# Designing a minibinder for YtxJ

The target is YtxJ, a bacillithiol system redox-active protein from Croceimicrobium; the sequence used may be one domain of it. The site is a helical surface with neighboring loops, combining nonpolar side chains with arginines.

Target sequence: MNIRTLTDPAQFEEIDQVSEQEFAIIFKHSTRCVISAMAWNRLQRDWDEHLSDLPVYFLDLIKYRTTSDAVSRHYGVDHESPQLILLKEGRVQYQTSHNGINVKDIKELVNG

The starting binder, a helical protein of 92 residues: SRRERERERMKSLMNFIMDLLSALKSFLKDNKDVIKKASKKDRKKVKKMKRKAKKLKKQAKKAKTPEQAQKVANKLMKVAYTIQSIVDKALQ

Predicted complex (target, then binder):
């Protein structure tokens, strides 16, 4: 799994550029929340070699609240936790939360 | 087919419910001492939530549609948030 950290809104330009050639993921996580931790662990456990190079930007929303708010404003999505946002060409292709976060759906979107 | 898509969604929801039950069980075990220090009211609430989680597991096994399983998943998430909130309070 190609894990990067998202800590600063200045990184949105990088994320958008990365998403021009391939998909990019922003994963919003509350590090003290049992549901967020479970969702993150499920994502890592089920991660497939076909997705291994897809960059996943991990955002600790407790530590970086300002950046989490900026994600909602920049990409035009309502905040949820945990939340997964799939980007292509700087635009949201898919977003989901809680039980909707699964590798199978990501694979179908990326490979379809 | 529509039946295959519904079966896949049911399987995904059941996996989520079981994973959440497992995570909640581990969380309770890891925070047993913290919960012992919680108020009497909060300790009783944790016991009530544990019983509710057991009932929700049985309800999940009886679910026949994705909508029924989703309702169980939603209720189980609420149980998990309640227990999480009690533990967070006891740590402060």
């Amino acid at each position: 799994m190609n894990i990067r950290t998202l800590t600063d809104p200045a990184q949105f330009e990088e994320i958008d550029q990365v998403s021009e050639q391939e998909f990019a993921i922003i994963f919003k996580h509350s590090t003290r929340c049992v549901i967020s931790a479970m969702a993150w662990n499920r994502l890592q456990r089920d991660w497939d070699e076909h997705l291994s190079d897809l960059p996943v930007y991990f955002l600790d929303l407790i530590k970086y609240r300002t950046t989490s708010d900026a994600v909602s404003r920049h990409y035009g999505v309502d905040h949820e936790s945990p939340q997964l946002i799939l980007l292509k060409e700087g635009r949201v292709q898919y977003q989901t939360s809680h039980n909707g976060i699964n590798v199978k759906d990501i694979k179908e979107l990326v490979n379809g | 087919s529509r039946r295959e898509r519904e079966r896949e969604r049911m399987k995904s929801l059941m996996n989520f419910i079981m994973d959440l039950l497992s995570a909640l069980k581990s969380f309770l075990k890891d925070n047993k001492d913290v919960i012992k220090k919680a108020s009497k009211k909060d300790r009783k609430k944790v016991k009530k939530m544990k019983r509710k989680a057991k009932k929700l597991k049985k309800q999940a096994k009886k679910a026949k549609t994705p909508e029924q399983a989703q309702k169980v998943a939603n209720k189980l998430m609420k149980v998990a948030y309640t227990i999480q909130s009690i533990v967070d309070k006891a740590l402060q």

Structures and outcomes here all come from model predictions, so experiments might show different effects on binding. The binder initially faces the target with helices 1 and 3. Every swap is in the binder, and each trial is made on, and compared with, the best design so far.

## The target helix and its flanking loops

What do Asp19Ser, Leu24Ile and Lys89Arg do together? On helix 1, Asp19 rests on target Met38 and forms salt bridges with target Arg42 and Arg45. Leu24 grazes target Val34, and Lys89 has no steady partner. Predicted affinity decreases sharply, and no reliable pose emerges. Losing the salt bridges may contribute in this setting, but no swap is isolated.

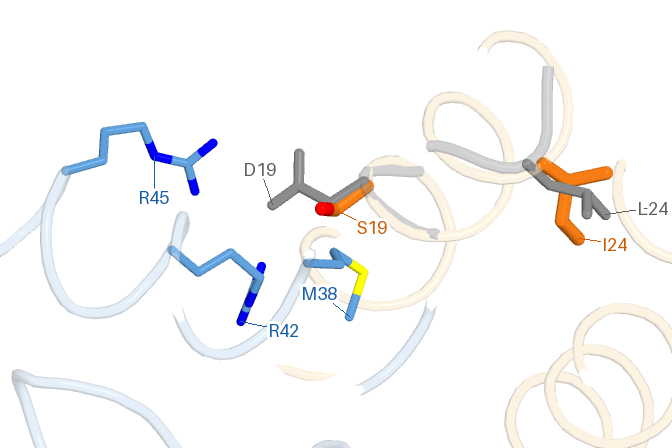
Asp19Ser and Leu24Ile on the earlier pose, with old side chains gray, new ones orange and target Met38, Arg42 and Arg45 blue. Dashes in these pictures mark polar contacts in a single prediction; the text goes by what most predictions agree on, which may be fewer bonds.

How does the binder respond to Leu13His, Leu20Phe and Tyr81Trp? Leu13 brushes target Asn99, Leu20 lies against target Met38, and Tyr81 on helix 3 meets target Ile35 and hydrogen-bonds to target His98. The variant is predicted to bind worse, with its placement uncertain. The larger rings may crowd the interface.

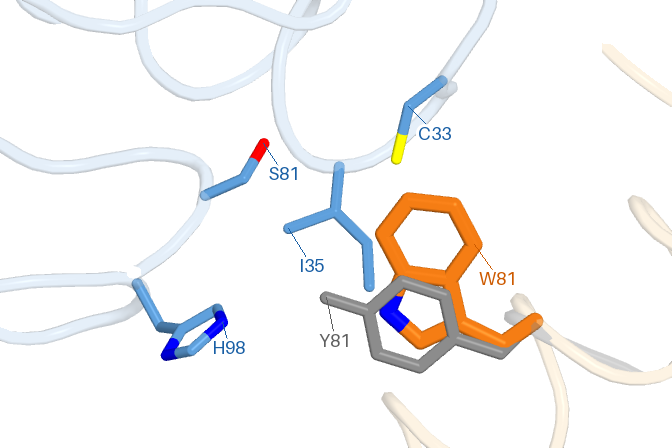
Tyr81Trp on the earlier pose, near target Ile35 and His98.

What if Glu8Tyr, Asp19Tyr and Ala23Phe add rings to helix 1? Glu8 just reaches target Lys104, Asp19 pairs with the target arginines, and Ala23 sits against target Met38. The modelled interface deteriorates severely, leaving no dependable arrangement. One possibility is that phenylalanine cannot fit where alanine did.

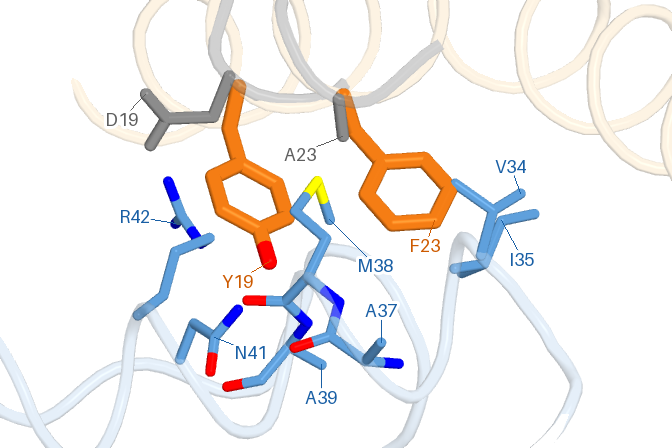
Asp19Tyr and Ala23Phe on the earlier pose, near target Met38 and Arg42.

What follows from Leu13Phe, Leu20Phe, Phe27Gln and Gln70Pro? The leucines lie by target Asn99 and Met38, Phe27 covers target Val34, and Gln70 hydrogen-bonds to target Asn99. Predicted affinity decreases greatly, and the docking is unresolved. Glutamine may cover valine poorly, and proline could disturb helix 3.

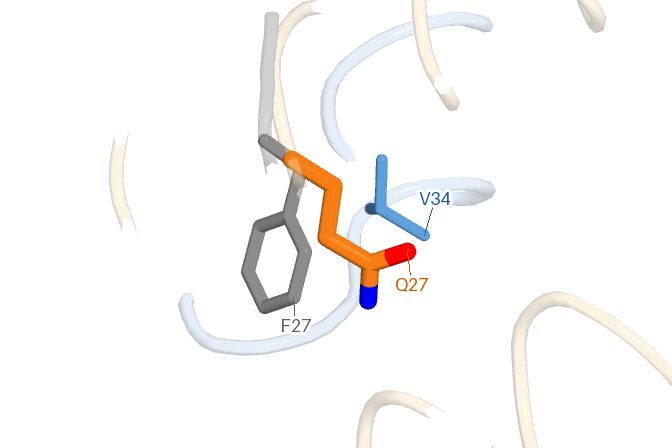
Phe27Gln on the earlier pose, beside target Val34.

What does Gln84Ile do alone? Gln84, on helix 3, hydrogen-bonds to the target backbone at Arg32 and Val34. This design is predicted to bind far worse and cannot be placed reliably. An isoleucine side chain makes no hydrogen bonds, so the swap probably removes a polar anchor.

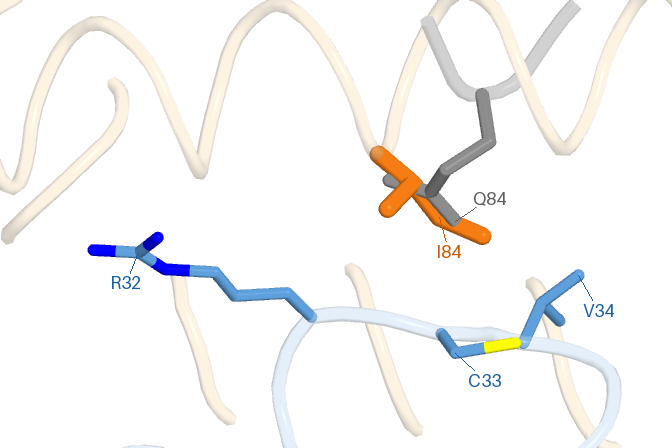
Gln84Ile beside target Arg32, Cys33 and Val34.

How do Leu13Ala, Phe16Val, Phe27Leu and Gln70Met fare? Leu13 and Gln70 meet target Asn99, Phe27 meets target Val34, and Phe16 nestles among target Met38, Arg42, His98 and Asn99. The modelled interface deteriorates heavily, with no clear pose. Shrinking both aromatic residues may leave too little packing surface.

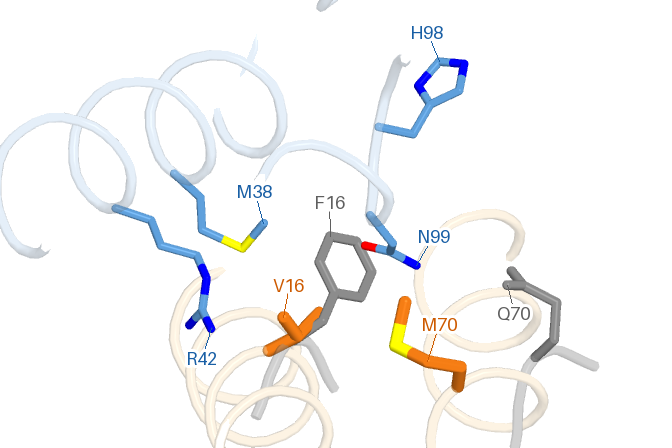
Phe16Val and Gln70Met with target Met38, Arg42, His98 and Asn99.

## The patch around target Met38

What happens with Phe16Trp alone? The old ring contacts target Met38, Arg42, His98 and Asn99. Predicted affinity increases, and the swap is carried forward. Trp16 keeps those partners and adds target Ile35, suggesting that the broader ring fills the patch more fully. Elsewhere, binder Glu8 gains a salt bridge with target Lys104, and binder Asn15 a hydrogen bond to target Arg42.

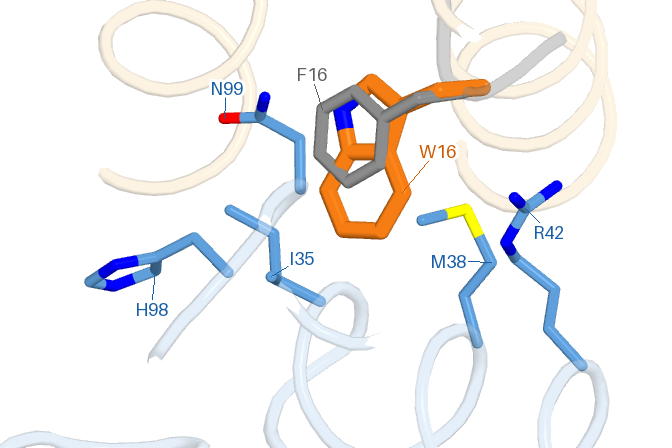
Phe16Trp with target Ile35, Met38, Arg42, His98 and Asn99.

What comes of Met18Lys, Ala23Gly and Lys52Arg? Ala23 touches target Met38, while Met18 on helix 1 and Lys52 on helix 2 have no lasting target contact. Predicted affinity is essentially unchanged, so the variant is set aside. The binder shifts, and its Ser22 and Ser26 hydrogen-bond to target Asn41. Lys18 and Gly23 only skim the target. The contacts gained with Trp16 disappear, perhaps offsetting the new bonds.

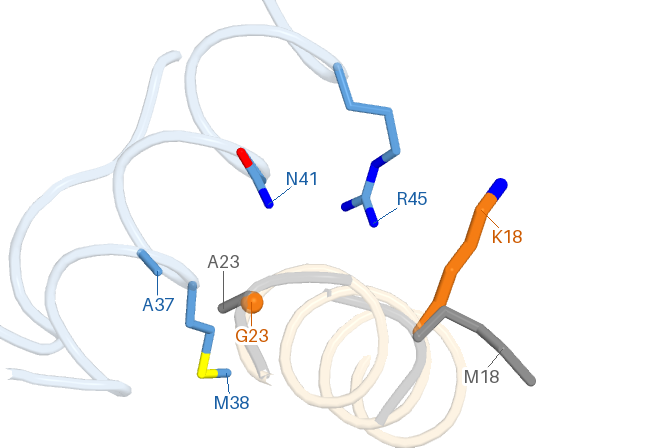
Ala23Gly and Met18Lys near target Met38, Asn41 and Arg45, with the old binder on the new pose.

And if Met18Lys and Ala23Gly come with Leu20Ile? Met18 lacks a steady partner, while Leu20 and Ala23 both contact target Met38. The design is predicted to bind better, and all three swaps are kept. The pose again shifts, trading the same earlier contacts for bonds to target Asn41. Ile20 stays on target Met38, and binder Phe27 now reaches target Arg32. Isoleucine may suit the shifted helix, though this trial also differs from the previous one in lacking Lys52Arg.

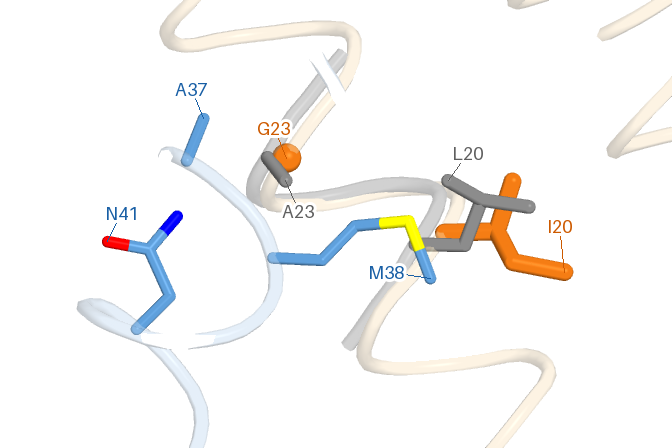
Ala23Gly and Leu20Ile near target Ala37, Met38 and Asn41, with the old binder on the new pose.

## The polar edges, from target Thr31 to Arg45

What does Ser26Asp change? Ser26, on helix 1, hydrogen-bonds to target Asn41. The variant is predicted to bind about as well and is not kept. Asp26 preserves the bond, though binder Asp19 loses its salt bridge with target Arg42. Either side chain seems able to partner the target's amide.

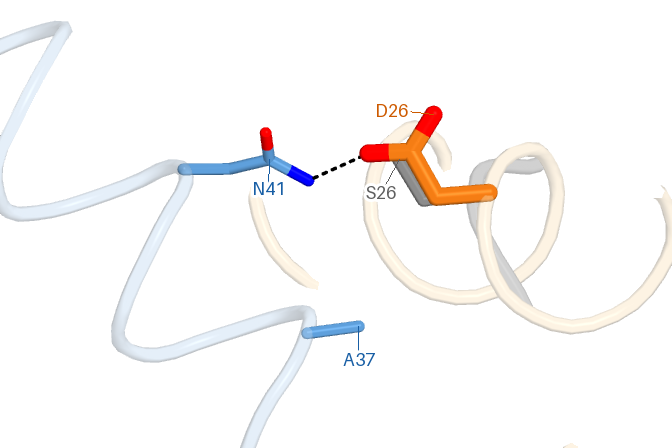
Ser26Asp beside target Ala37 and Asn41.

Where do Asp19Pro, Met77Lys and Val87Arg lead? Asp19 pairs with target Arg42 and Arg45; on helix 3, Met77 rests on target Met38 and Val87 grazes target Arg32. Predicted affinity decreases steeply, without a trustworthy pose. Proline may distort helix 1, and the new positive charges probably suit neither methionine nor arginine as neighbors.

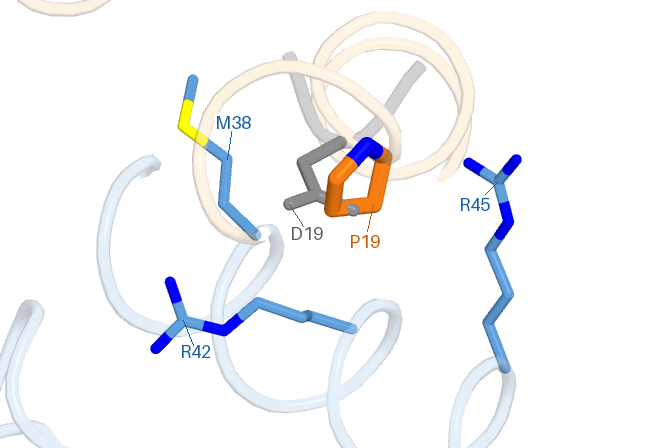
Asp19Pro with target Met38, Arg42 and Arg45.

What about Asn15Leu, Asp19Ser, Ile20Gln and Phe27Tyr? Asn15 brushes target Arg45, Asp19 holds its salt bridges, Ile20 contacts target Met38, and Phe27 covers target Arg32, Cys33 and Val34. The modelled interface deteriorates. New hydrogen bonds join the backbone of Leu15 to target Arg45, Gln20 to target Arg42, and Tyr27 to the backbone of target Arg32. They apparently fail to make up for the lost salt bridges and the lost bonds from binder Ser22 and Ser26 to target Asn41.

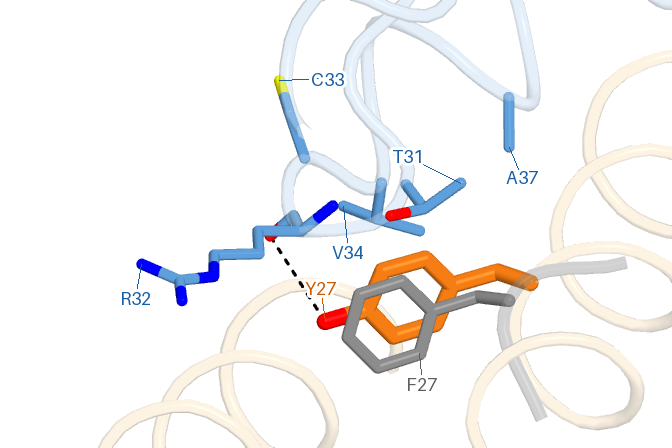
Phe27Tyr with target Arg32, Cys33, Val34 and Ala37.

How do Ile20Val, Phe27Glu, Asn31Gln and Ala80His play out? Ile20 meets target Met38, Phe27 and Ala80 share target Val34, and binder Asn31 hydrogen-bonds to the backbone of target Thr31. The design is predicted to bind much worse, and its position is uncertain. Charged or polar groups around the target's valine are a plausible cause.

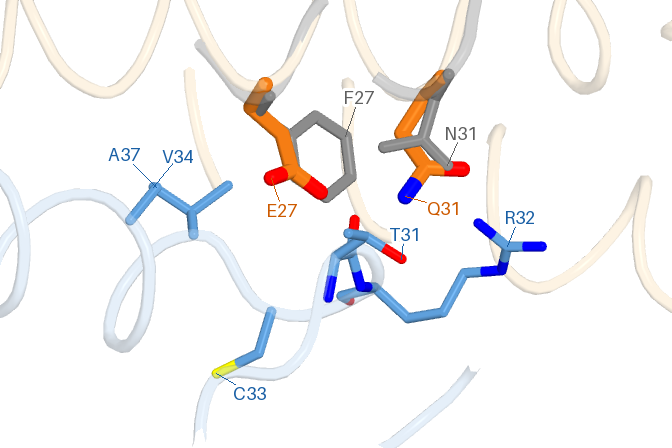
Phe27Glu and Asn31Gln on the earlier pose, near target Thr31, Arg32 and Val34.

What is the effect of Trp16Gln, Asp19Gln, Asp30Tyr and Asn31Tyr? Trp16 now only skims target Met38, Asp19 pairs with the target arginines, and binder Asp30 and Asn31 contact target Thr31. There is a large decrease in predicted affinity, and no settled pose. Both ends of the helix 1 contact surface may be disrupted at once.

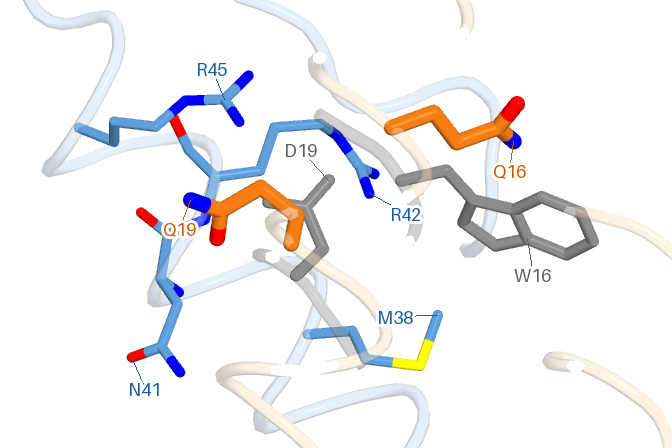
Asp19Gln and Trp16Gln with target Met38, Arg42 and Arg45.

What results from Asp19Ser, Ile20Met, Ser26Asp and Asp30Thr? Asp19 bridges to target Arg42 and Arg45, while the others contact target Met38, Asn41 and Thr31, respectively. The modelled interface improves, making this the best design so far. Ser19 lies against target Asn41 and Arg42 and hydrogen-bonds to target Arg45; the other swapped positions keep their partners. Binder Trp16 settles onto target Met38 and Arg42, and binder Ser22 exchanges its backbone bond to target Asn41 for a hydrogen bond to target Arg45. Closer packing and new bonds may outweigh the salt bridges, but the credit belongs to the combination.

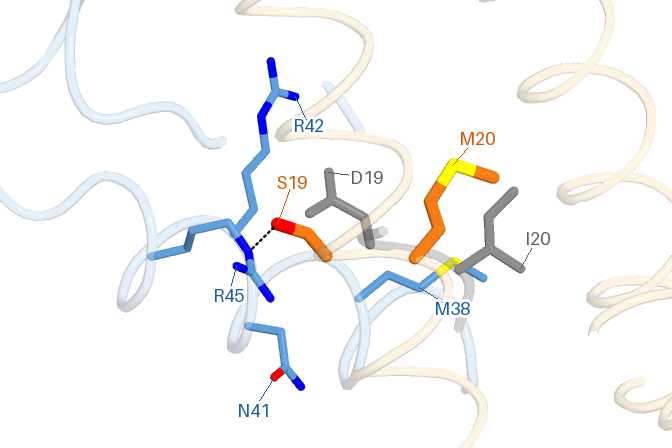
Asp19Ser and Ile20Met with target Met38, Asn41, Arg42 and Arg45.

What do Asn15Asp, Trp16Gln, Ser19Trp and Leu91Trp bring? Asn15 and Ser19 contact target Arg45, Trp16 covers target Met38 and Arg42, and Leu91 on helix 3 meets target Arg32. Predicted affinity decreases. Asp15 and Gln16 lose steady contact, while Trp19 takes up target Met38 and Arg42 and Trp91 stays on target Arg32. Binder Asp88 gains a salt bridge there, but losing the bonds from binder Gln84 to target Arg32 and binder Ser22 to target Arg45 may cost more.

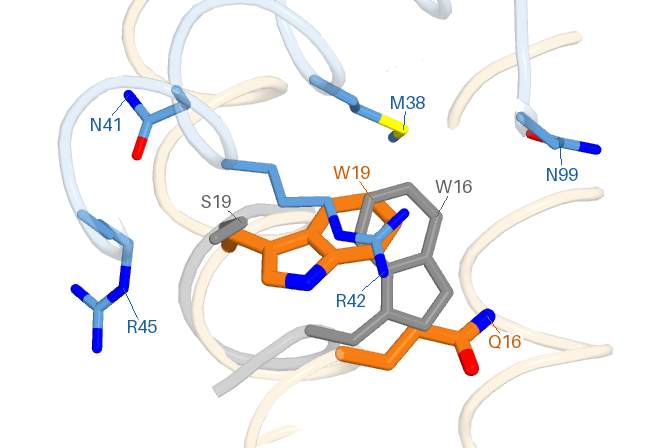
Ser19Trp and Trp16Gln with target Met38, Arg42 and Arg45.

How does the design take Lys18Glu, Gly23Gln and Phe27Met? Lys18 lies along target Arg45, Gly23 skims target Ala37, Met38 and Asn41, and Phe27 covers target Arg32 through Val34. It is predicted to bind far worse, with no convincing placement. Glutamine may be too large where the helices approach closely, and methionine may substitute poorly for a flat ring.

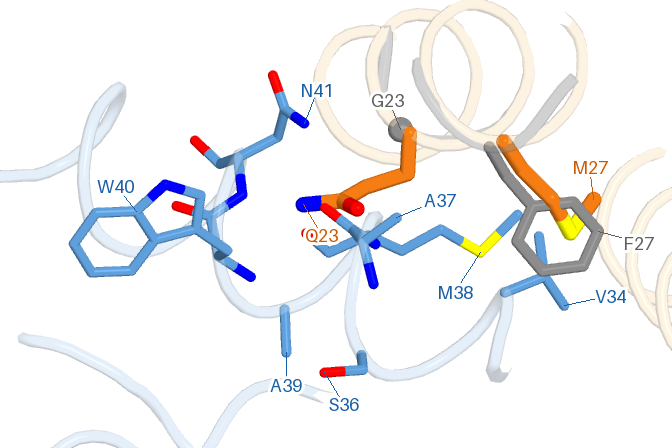
Phe27Met and Gly23Gln on the earlier pose, near target Val34, Ala37, Met38 and Asn41.

## The whole interface

The best design overall carries Phe16Trp, Met18Lys, Asp19Ser, Leu20Met, Ala23Gly, Ser26Asp and Asp30Thr. It is predicted to bind far better than the start, with a confidently modelled interface.

Final sequence: SRRERERERMKSLMNWIKSMLSGLKDFLKTNKDVIKKASKKDRKKVKKMKRKAKKLKKQAKKAKTPEQAQKVANKLMKVAYTIQSIVDKALQ

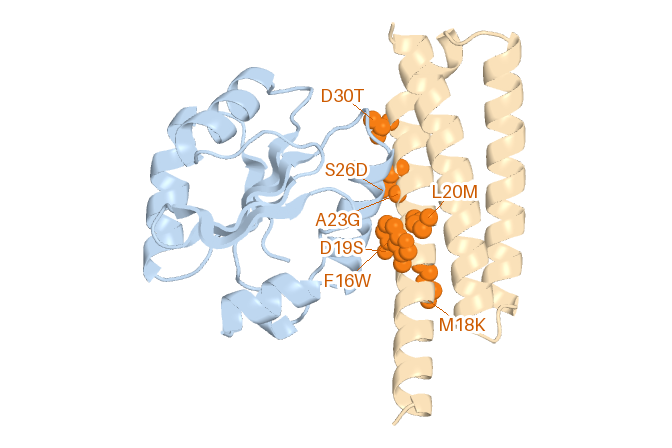
The final complex, with the target pale blue, the binder pale orange and side chains that differ from the start as orange spheres.

The predictions favor nonpolar cover for target Val34, Ile35 and Met38. The binder supplies it through the rings of Trp16 and Phe27, methionine or isoleucine at position 20, and Met77, Ala80 and Tyr81 on helix 3. They also favor a small residue at binder position 23 and well-placed polar groups: Gln84 and Asn31 for the target backbone, serine or aspartate at 26 for target Asn41, and Ser19 and Ser22 for target Arg45. Ser19 depends on context, since it also appears in designs predicted to bind worse.

Single swaps give the clearest support to binder Trp16 and Gln84. More tentatively, combined swaps argue against bulk at binder position 23, replacing Phe27, prolines in the contacting helices, and charges against the target's nonpolar patch.